# A nanobody against an HMA domain-containing protein

The target is an HMA domain-containing protein from Cellulomonadaceae.

Target sequence: MFRSVAGGTPGGRSQGRVVGEPRSARPYAHPVPSYRVRVVPGVLHRGVDPAAVLPAAIEAAGERTTVEAGTVEVVRGEPRITVRYEALDDQTASDVGRAVVARVGELVVVETSRVTRRSGARWYPMR

Starting nanobody, numbered sequentially rather than by an antibody scheme: DVQLVESGGGLVQPGGSLRLSCAASESIARFVLLAWYRQGPGEQRELVAVIVLAIVIEYADSVKGRFTISRDNAKNMVYLLMSNLRPEDTAVYYCNRGSRDPWGQGTQVTVSS

The two are predicted to dock like this:
């Protein structure tokens, strides 16, 4: 499996040895849910620089919310663009995902897209 | 509807070098993914090298440091530069832009003492 990470992650969280993550998720009374939009891109539109696609996806999400990460991967021969971001609820998360898909679609043919919500270590379809 | 034609294979001694070429019938500037695969005798086809969105270049562990994938948009070509070849690199090599395209005929690389 091949991939790389282009970071748009906001500041981290600091913690001790109790969990695998830093504890710097901050003084929130309740954690903000994490969501992920995943896009399978097809053909680039004419004249588009392929290197611009991931930054554009990250920017589209970042205009609306906190972006945790953006990556490009290849899984079983299929390219995937993933942007992970925060949202307070499923509706807001869907709106962010739609904006990312729309922006990416200005640059490539979008073959498929999907928004999922994190629960524990797993990602679930919304609804 | 996009045709990718592989060439440049041949017989080479261990330690030798070859450059494989992939000619595309359409502009490769529009391809999100460009990859080389290979299939050895009695083996499944495996991914060797890939470029995705000009951001990610990855190699199979077995070829890292020896193989280099590249593209030349002006010539509409994708290349695989193979150096320090080993007998286990013997395979038919295929250029592809994803699992959706039909496979071409490939180009045979034989590394034999």
């Amino acid at each position: 499996m091949f991939r790389s990470v282009a970071g748009g992650t906001p500041g981290g969280r600091s913690q001790g040895r109790v969990v695998g993550e830093p504890r710097s998720a901050r003084p929130y009374a309740h954690p903000v849910p994490s969501y992920r939009v995943r896009v399978v891109p097809g053909v680039l539109h004419r004249g588009v620089d392929p290197a611009a696609v991931l930054p554009a996806a990250i920017e589209a999400a970042g205009e609306r919310t906190t972006v945790e990460a953006g990556t490009v991967e290849v899984v079983r021969g299929e390219p995937r663009i993933t942007v992970r971001y925060e949202a307070l609820d499923d509706q807001t998360a869907s709106d962010v995902g739609r904006a990312v898909v729309a922006r990416v679609g200005e640059l490539v043919v979008v073959e498929t897209s999907r928004v999922t919500r994190r629960s524990g270590a797993r990602w679930y379809p919304m609804r | 509807d996009v045709q990718l034609v592989e060439s440049g294979g041949g017989l080479v001694q261990p330690g030798g070098s070859l450059r494989l070429s992939c000619a595309a019938s359409e502009s490769i500037a529009r391809f999100v993914l460009l990859a080389w695969y290979r299939q050895g005798p009695g083996e499944q086809r495996e991914l060797v090298a890939v470029i995705v969105l000009a951001i990610v270049i990855e190699y199979a562990d077995s070829v890292k440091g020896r193989f280099t994938i590249s593209r030349d948009n002006a010539k509409n070509m994708v290349y695989l530069l193979m150096s320090n070849l080993r007998p286990e690199d013997t395979a038919v090599y295929y250029c592809n832009r994803g699992s959706r395209d039909p496979w071409g005929q490939g180009t045979q690389v034989t590394v034999s003492s």

Every structure and outcome here is a computed prediction, plausible but untested by experiment.

## CDR3 and CDR1

We begin with binder Arg97 to Tyr, in CDR3, and the predicted effect is neutral. The arginine only grazes target Val43, and the tyrosine finds no lasting partner, so there seems little to lose here. The starting design remains our reference, the best design so far.

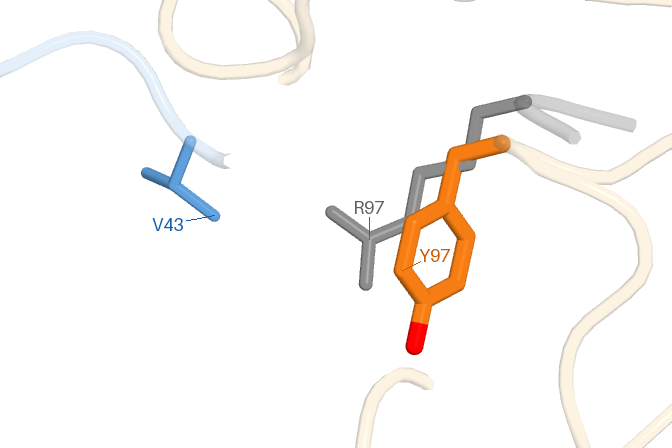
Arg97 to Tyr near target Val43, with the old side chain in gray, the new one in orange and target residues in blue. Dashes in these pictures mark polar contacts in a single prediction; only those that persist from model to model count as bonds in the text.

Two residues along, Ser99 to Tyr ranks about level with the reference. The serine has no steady contact, whereas the tyrosine lies against target Glu78 and forms a backbone-to-backbone hydrogen bond with target Gly77. New contacts alone do not guarantee a better design, and we keep the serine.

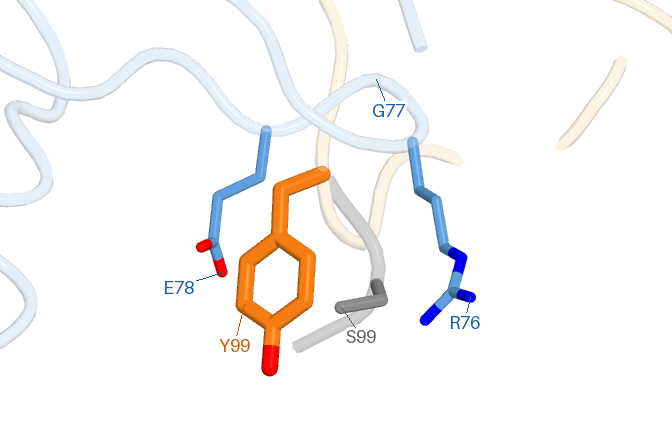
Ser99 to Tyr beside target Arg76, Gly77 and Glu78.

In CDR1, Val32 to Tyr is predicted to destabilize the complex severely. The valine nestles against target Pro41, Leu44 and Pro79, a nonpolar patch that suits a compact hydrocarbon side chain. With tyrosine, the binder cannot be placed reliably. The ring is probably too large, and valine stays.

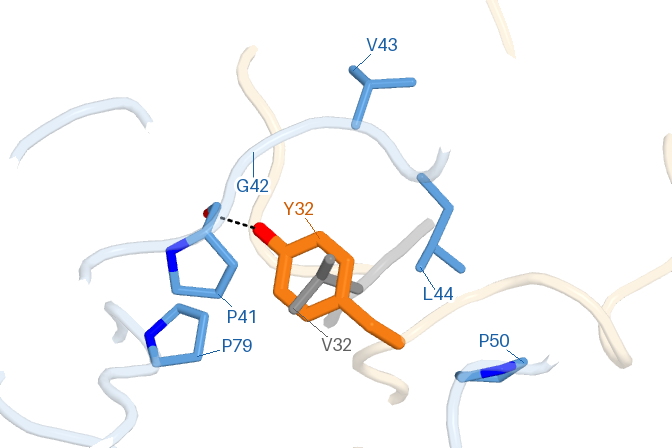
Val32 to Tyr with target Pro41, Gly42, Val43, Leu44, Pro50 and Pro79.

## Position 53 in CDR2

For binder Leu53 to Val, the predicted effect is strongly negative. The leucine reaches between target Pro50 and Val53, on a helix, and target Val72 and Ile81, on strands. The valine variant has no dependable docking position. Valine is also hydrophobic, but it is shorter and branches next to the backbone, so it may fail to fill this pocket.

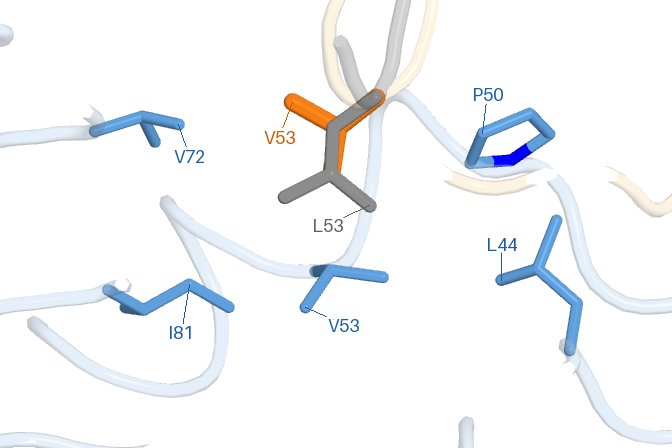
Leu53 to Val among target Leu44, Pro50, Val53, Val72 and Ile81.

Going larger, Leu53 to Tyr ranks lower than the reference. Again the leucine's hydrophobic contacts give way to an uncertain placement. A rigid ring with a polar tip is presumably a poor match for the pocket, and we retain leucine.

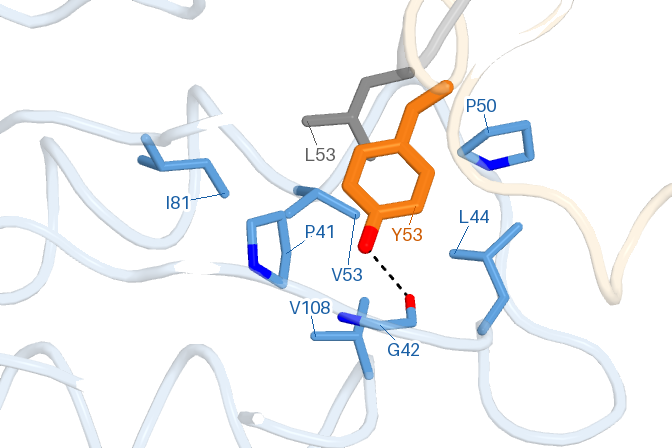
Leu53 to Tyr amid target Pro41, Gly42, Leu44, Pro50, Val53, Ile81 and Val108.

## Position 97 in CDR3

Back in CDR3, Arg97 to Phe leaves the ranking essentially unchanged. Like tyrosine, phenylalanine gives up the faint touch on target Val43 and gains no steady partner. Binder Arg30 also loses a hydrogen bond to the backbone of target Leu44, at no evident cost. The reference stands.

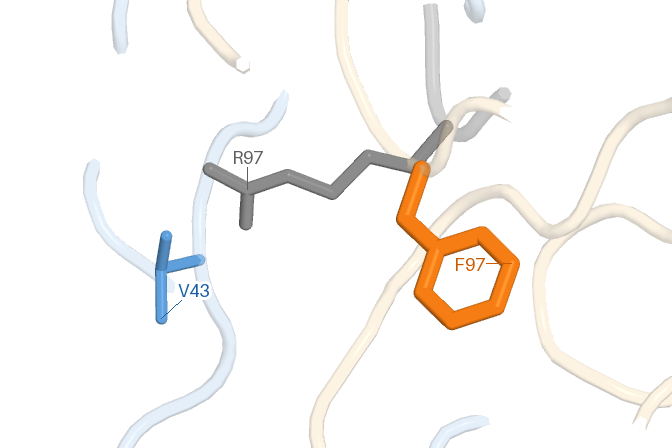
Arg97 to Phe near target Val43.

## CDR2 and the target's strand

Now take binder Val56 to Phe, which is computed to be favorable. Both side chains rest on target Val72, but the binder shifts, and target Leu44 gains packing from binder Arg30 while losing it from Val32. The ring may cover the nonpolar surface better, although the contacts cannot separate that from the repositioning. This variant becomes the reference.

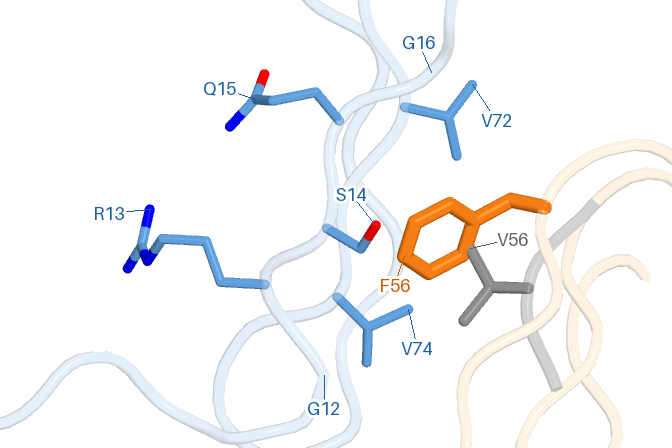
Val56 to Phe with target Val72, Val74 and the stretch from Gly12 to Gly16.

With Phe56 in place, Leu53 to Tyr ranks far lower. Here the leucine occupies the same pocket and also makes a backbone-to-backbone hydrogen bond with target Ala51. Tyrosine again leaves the docking uncertain, so the apparent mismatch persists in the shifted complex. Leucine stays.

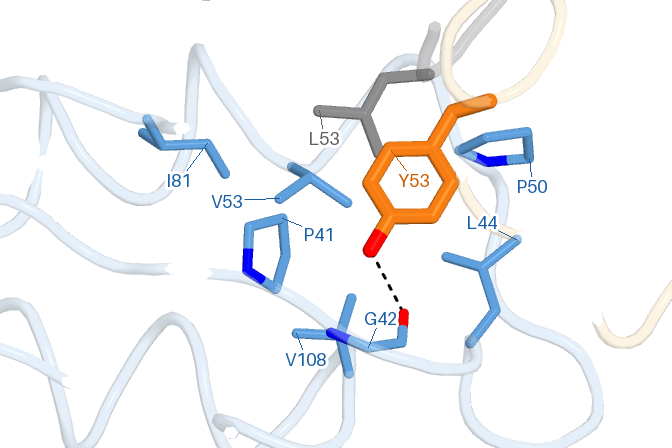
Leu53 to Tyr in the Phe56 design, with target Pro41, Gly42, Leu44, Pro50, Val53, Ile81 and Val108.

Binder Val50 to Ala is predicted to stabilize the complex. In this reference the valine only brushes target Val74, and alanine does the same, so we look at the neighbors. The binder moves again: Phe56 now meets target Leu54, and Glu58 forms a hydrogen bond to the backbone of target Val74. Meanwhile, binder Ile55 leaves target Leu54, and binder Leu53 loses its backbone bond to target Ala51. Perhaps the smaller side chain lets CDR2 settle more comfortably. We carry Ala50 forward.

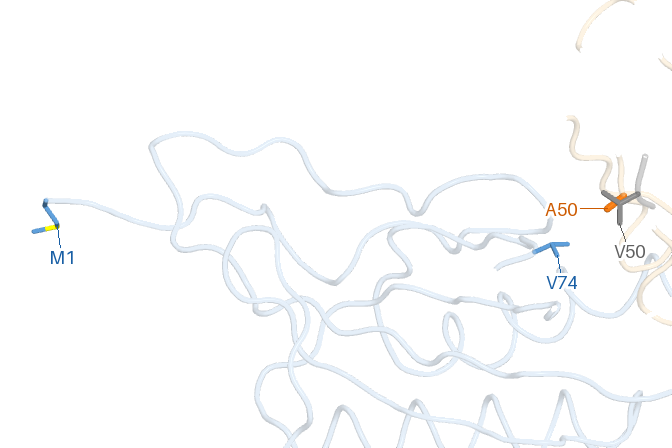
Val50 to Ala with target Met1 and Val74.

## CDR3 and CDR1 around target Gly77 and Pro79

The predicted effect of binder Gly98 to Tyr is negative. Glycine just skims target Gly77. Tyrosine extends toward target Pro41, Gly42 and Val43 as well, but touches them all only lightly, while binder Arg30 gains packing on Val43. These contacts do not explain the drop, though losing glycine's backbone freedom might. We keep glycine.

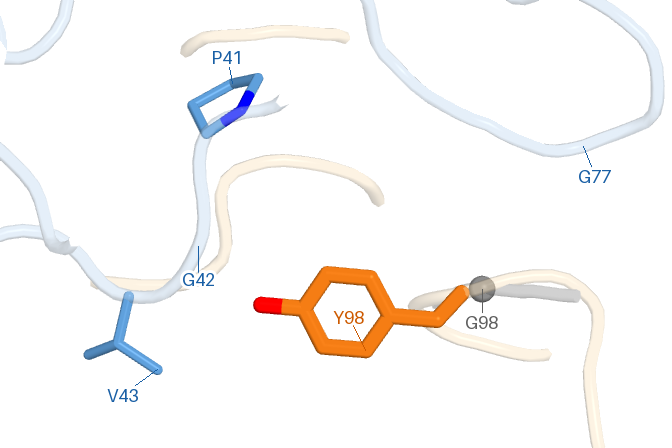
Gly98 to Tyr with target Pro41, Gly42, Val43 and Gly77.

In CDR1, Leu33 to Met ranks higher. In the reference, leucine lies against target Pro79, while methionine spans both Pro79 and target Val74. Binder Glu58 gains packing on Val74 too. Methionine is still hydrophobic, but its longer, unbranched chain probably bridges the two residues more easily. Met33 joins Ala50 and Phe56 in the reference.

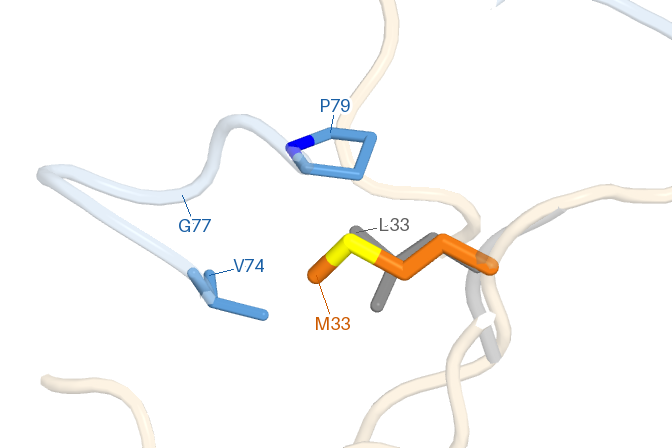
Leu33 to Met beside target Val74, Gly77 and Pro79.

Enlarging binder Phe31 to Trp is computed to make little difference. Either ring has only glancing contact with target Leu44, so the extra aromatic surface seems to go unused. Binder Val32 loses its packing on target Gly42, and Glu58 its packing on target Val74. The mutation is not kept.

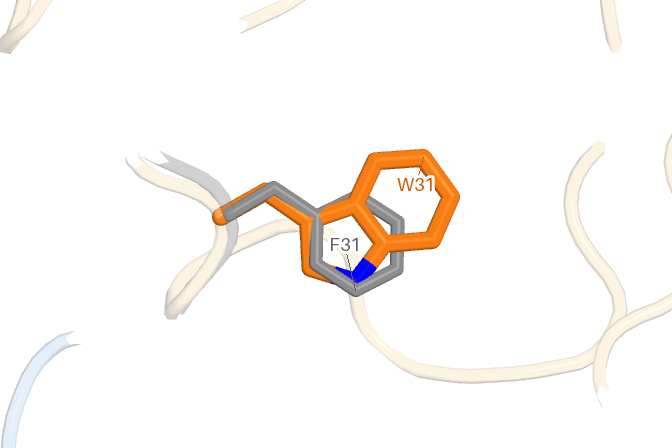
Phe31 to Trp, with no target residue close enough to be drawn.

Leu34 to Met, also in CDR1, ranks alongside the reference. Neither side chain holds a contact with the target, which may be why the swap that helps next door does little here. Nearby, binder Phe31 picks up target Val43, while Val32 lets go of it and Arg30 stops packing on target Leu44. We leave Leu34 in place.

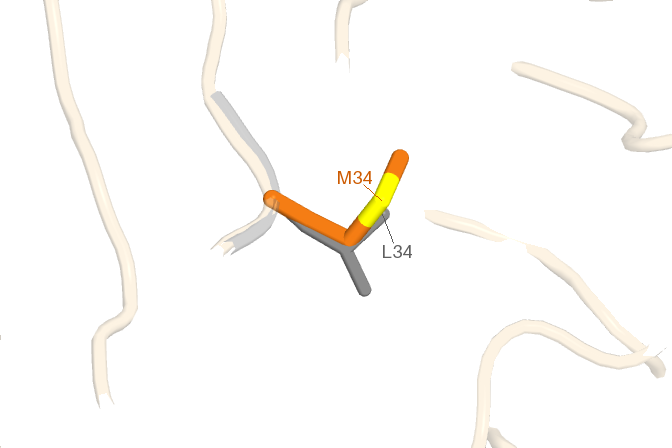
Leu34 to Met, with the old binder overlaid on the new pose and no target residue near enough to show.

## CDR2 and the target's helix

For binder Phe56 to Pro, the predicted effect is roughly neutral. The phenylalanine covers target Leu54 and Val72, whereas proline has no steady contact. Instead, binder Ile55 and Ile57 take up Val72, and binder Ala54 meets target Ala51. Binder Leu53 loses target Pro50 and Val72, and Val32 loses target Gly42. Proline restricts the backbone, so it may reshape the loop in a way that lets its neighbors compensate. Phe56 remains in the reference.

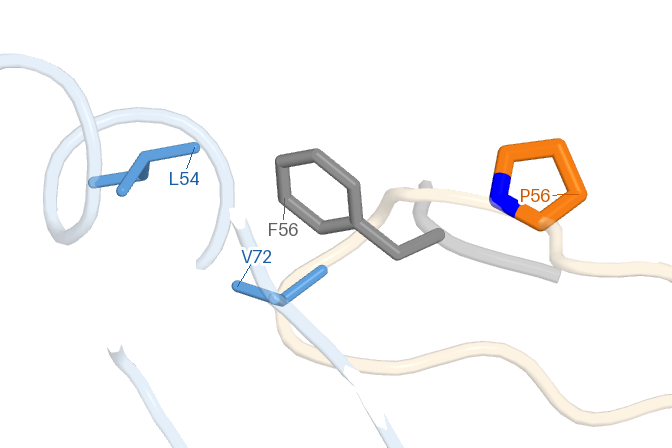
Phe56 to Pro beside target Leu54 and Val72.

Next door, Ile55 to Gln ranks about the same. Both side chains lean on target Ala51. Since a polar amide serves as well as a hydrocarbon, this contact is probably partly exposed to water and undemanding. The reference keeps isoleucine.

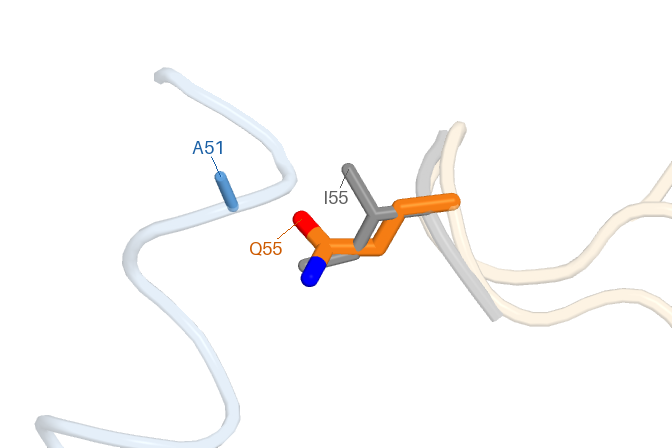
Ile55 to Gln against target Ala51.

Phe56 to Ile is computed to be highly unfavorable. Isoleucine keeps target Val72 but loses target Leu54. Other packing disappears too: binder Arg30 from target Leu44, Val32 from target Val43, and framework Leu47 from target Val74. Losing Leu54 cannot be the whole explanation, because proline loses it as well. Isoleucine, like the original valine, branches next to the backbone, and it may offer neither the ring's coverage nor proline's rearrangement. We keep Phe56.

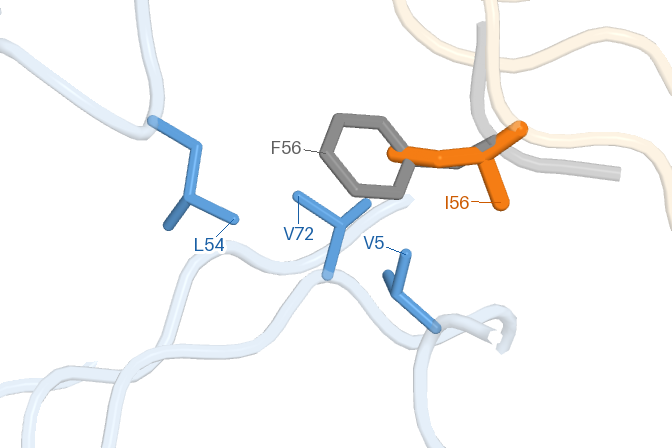
Phe56 to Ile with target Val5, Leu54 and Val72.

Binder Leu53 to Ile is predicted to destabilize the complex. Both isomers contact target Pro50, Val53, Val72 and Ile81, so the contacts do not account for the difference. Taken with valine and tyrosine, the result suggests a pocket sensitive to shape as well as size, and leucine stays.

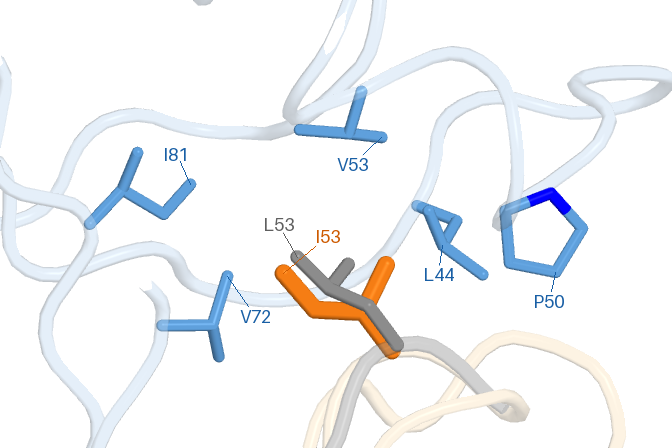
Leu53 to Ile among target Leu44, Pro50, Val53, Val72 and Ile81.

## The whole interface

The best design overall carries Leu33 to Met, Val50 to Ala and Val56 to Phe. It ranks far higher than the starting nanobody, although its interface is predicted with only moderate confidence.

Final sequence: DVQLVESGGGLVQPGGSLRLSCAASESIARFVMLAWYRQGPGEQRELVAAIVLAIFIEYADSVKGRFTISRDNAKNMVYLLMSNLRPEDTAVYYCNRGSRDPWGQGTQVTVSS

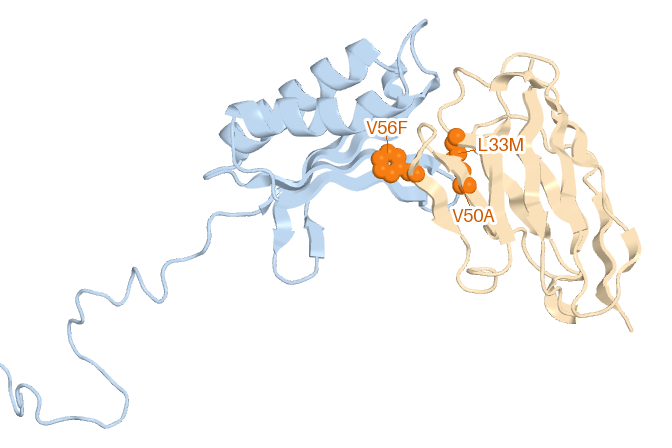
The final complex, with the target in pale blue, the binder in pale orange and the side chains that differ from the start as orange spheres.

So what does this target want? The predictions favor closely fitted hydrophobic side chains from CDR1 and CDR2. Binder position 53 calls for leucine, in the pocket formed by target Pro50, Val53, Val72 and Ile81. Position 32 suits a compact valine against target Pro41, Gly42, Val43 and Pro79, and position 33 a flexible methionine across target Val74 and Pro79. At position 56, phenylalanine covers target Leu54 and Val72, with proline a comparable alternative, while position 50 does better with a small alanine.

Around this core, binder Arg30 and Glu58 form modelled hydrogen bonds to the backbone of target Leu44 and Val74, respectively, though neither is tested by mutation. Binder positions 31, 34, 55, 97 and 99 tolerate the substitutions tried without gaining from them. The predictions argue against tyrosine at 32, 53 or 98, and against valine or isoleucine at 53 or 56. On this surface, the shape of a hydrophobic side chain appears to matter more than added bulk.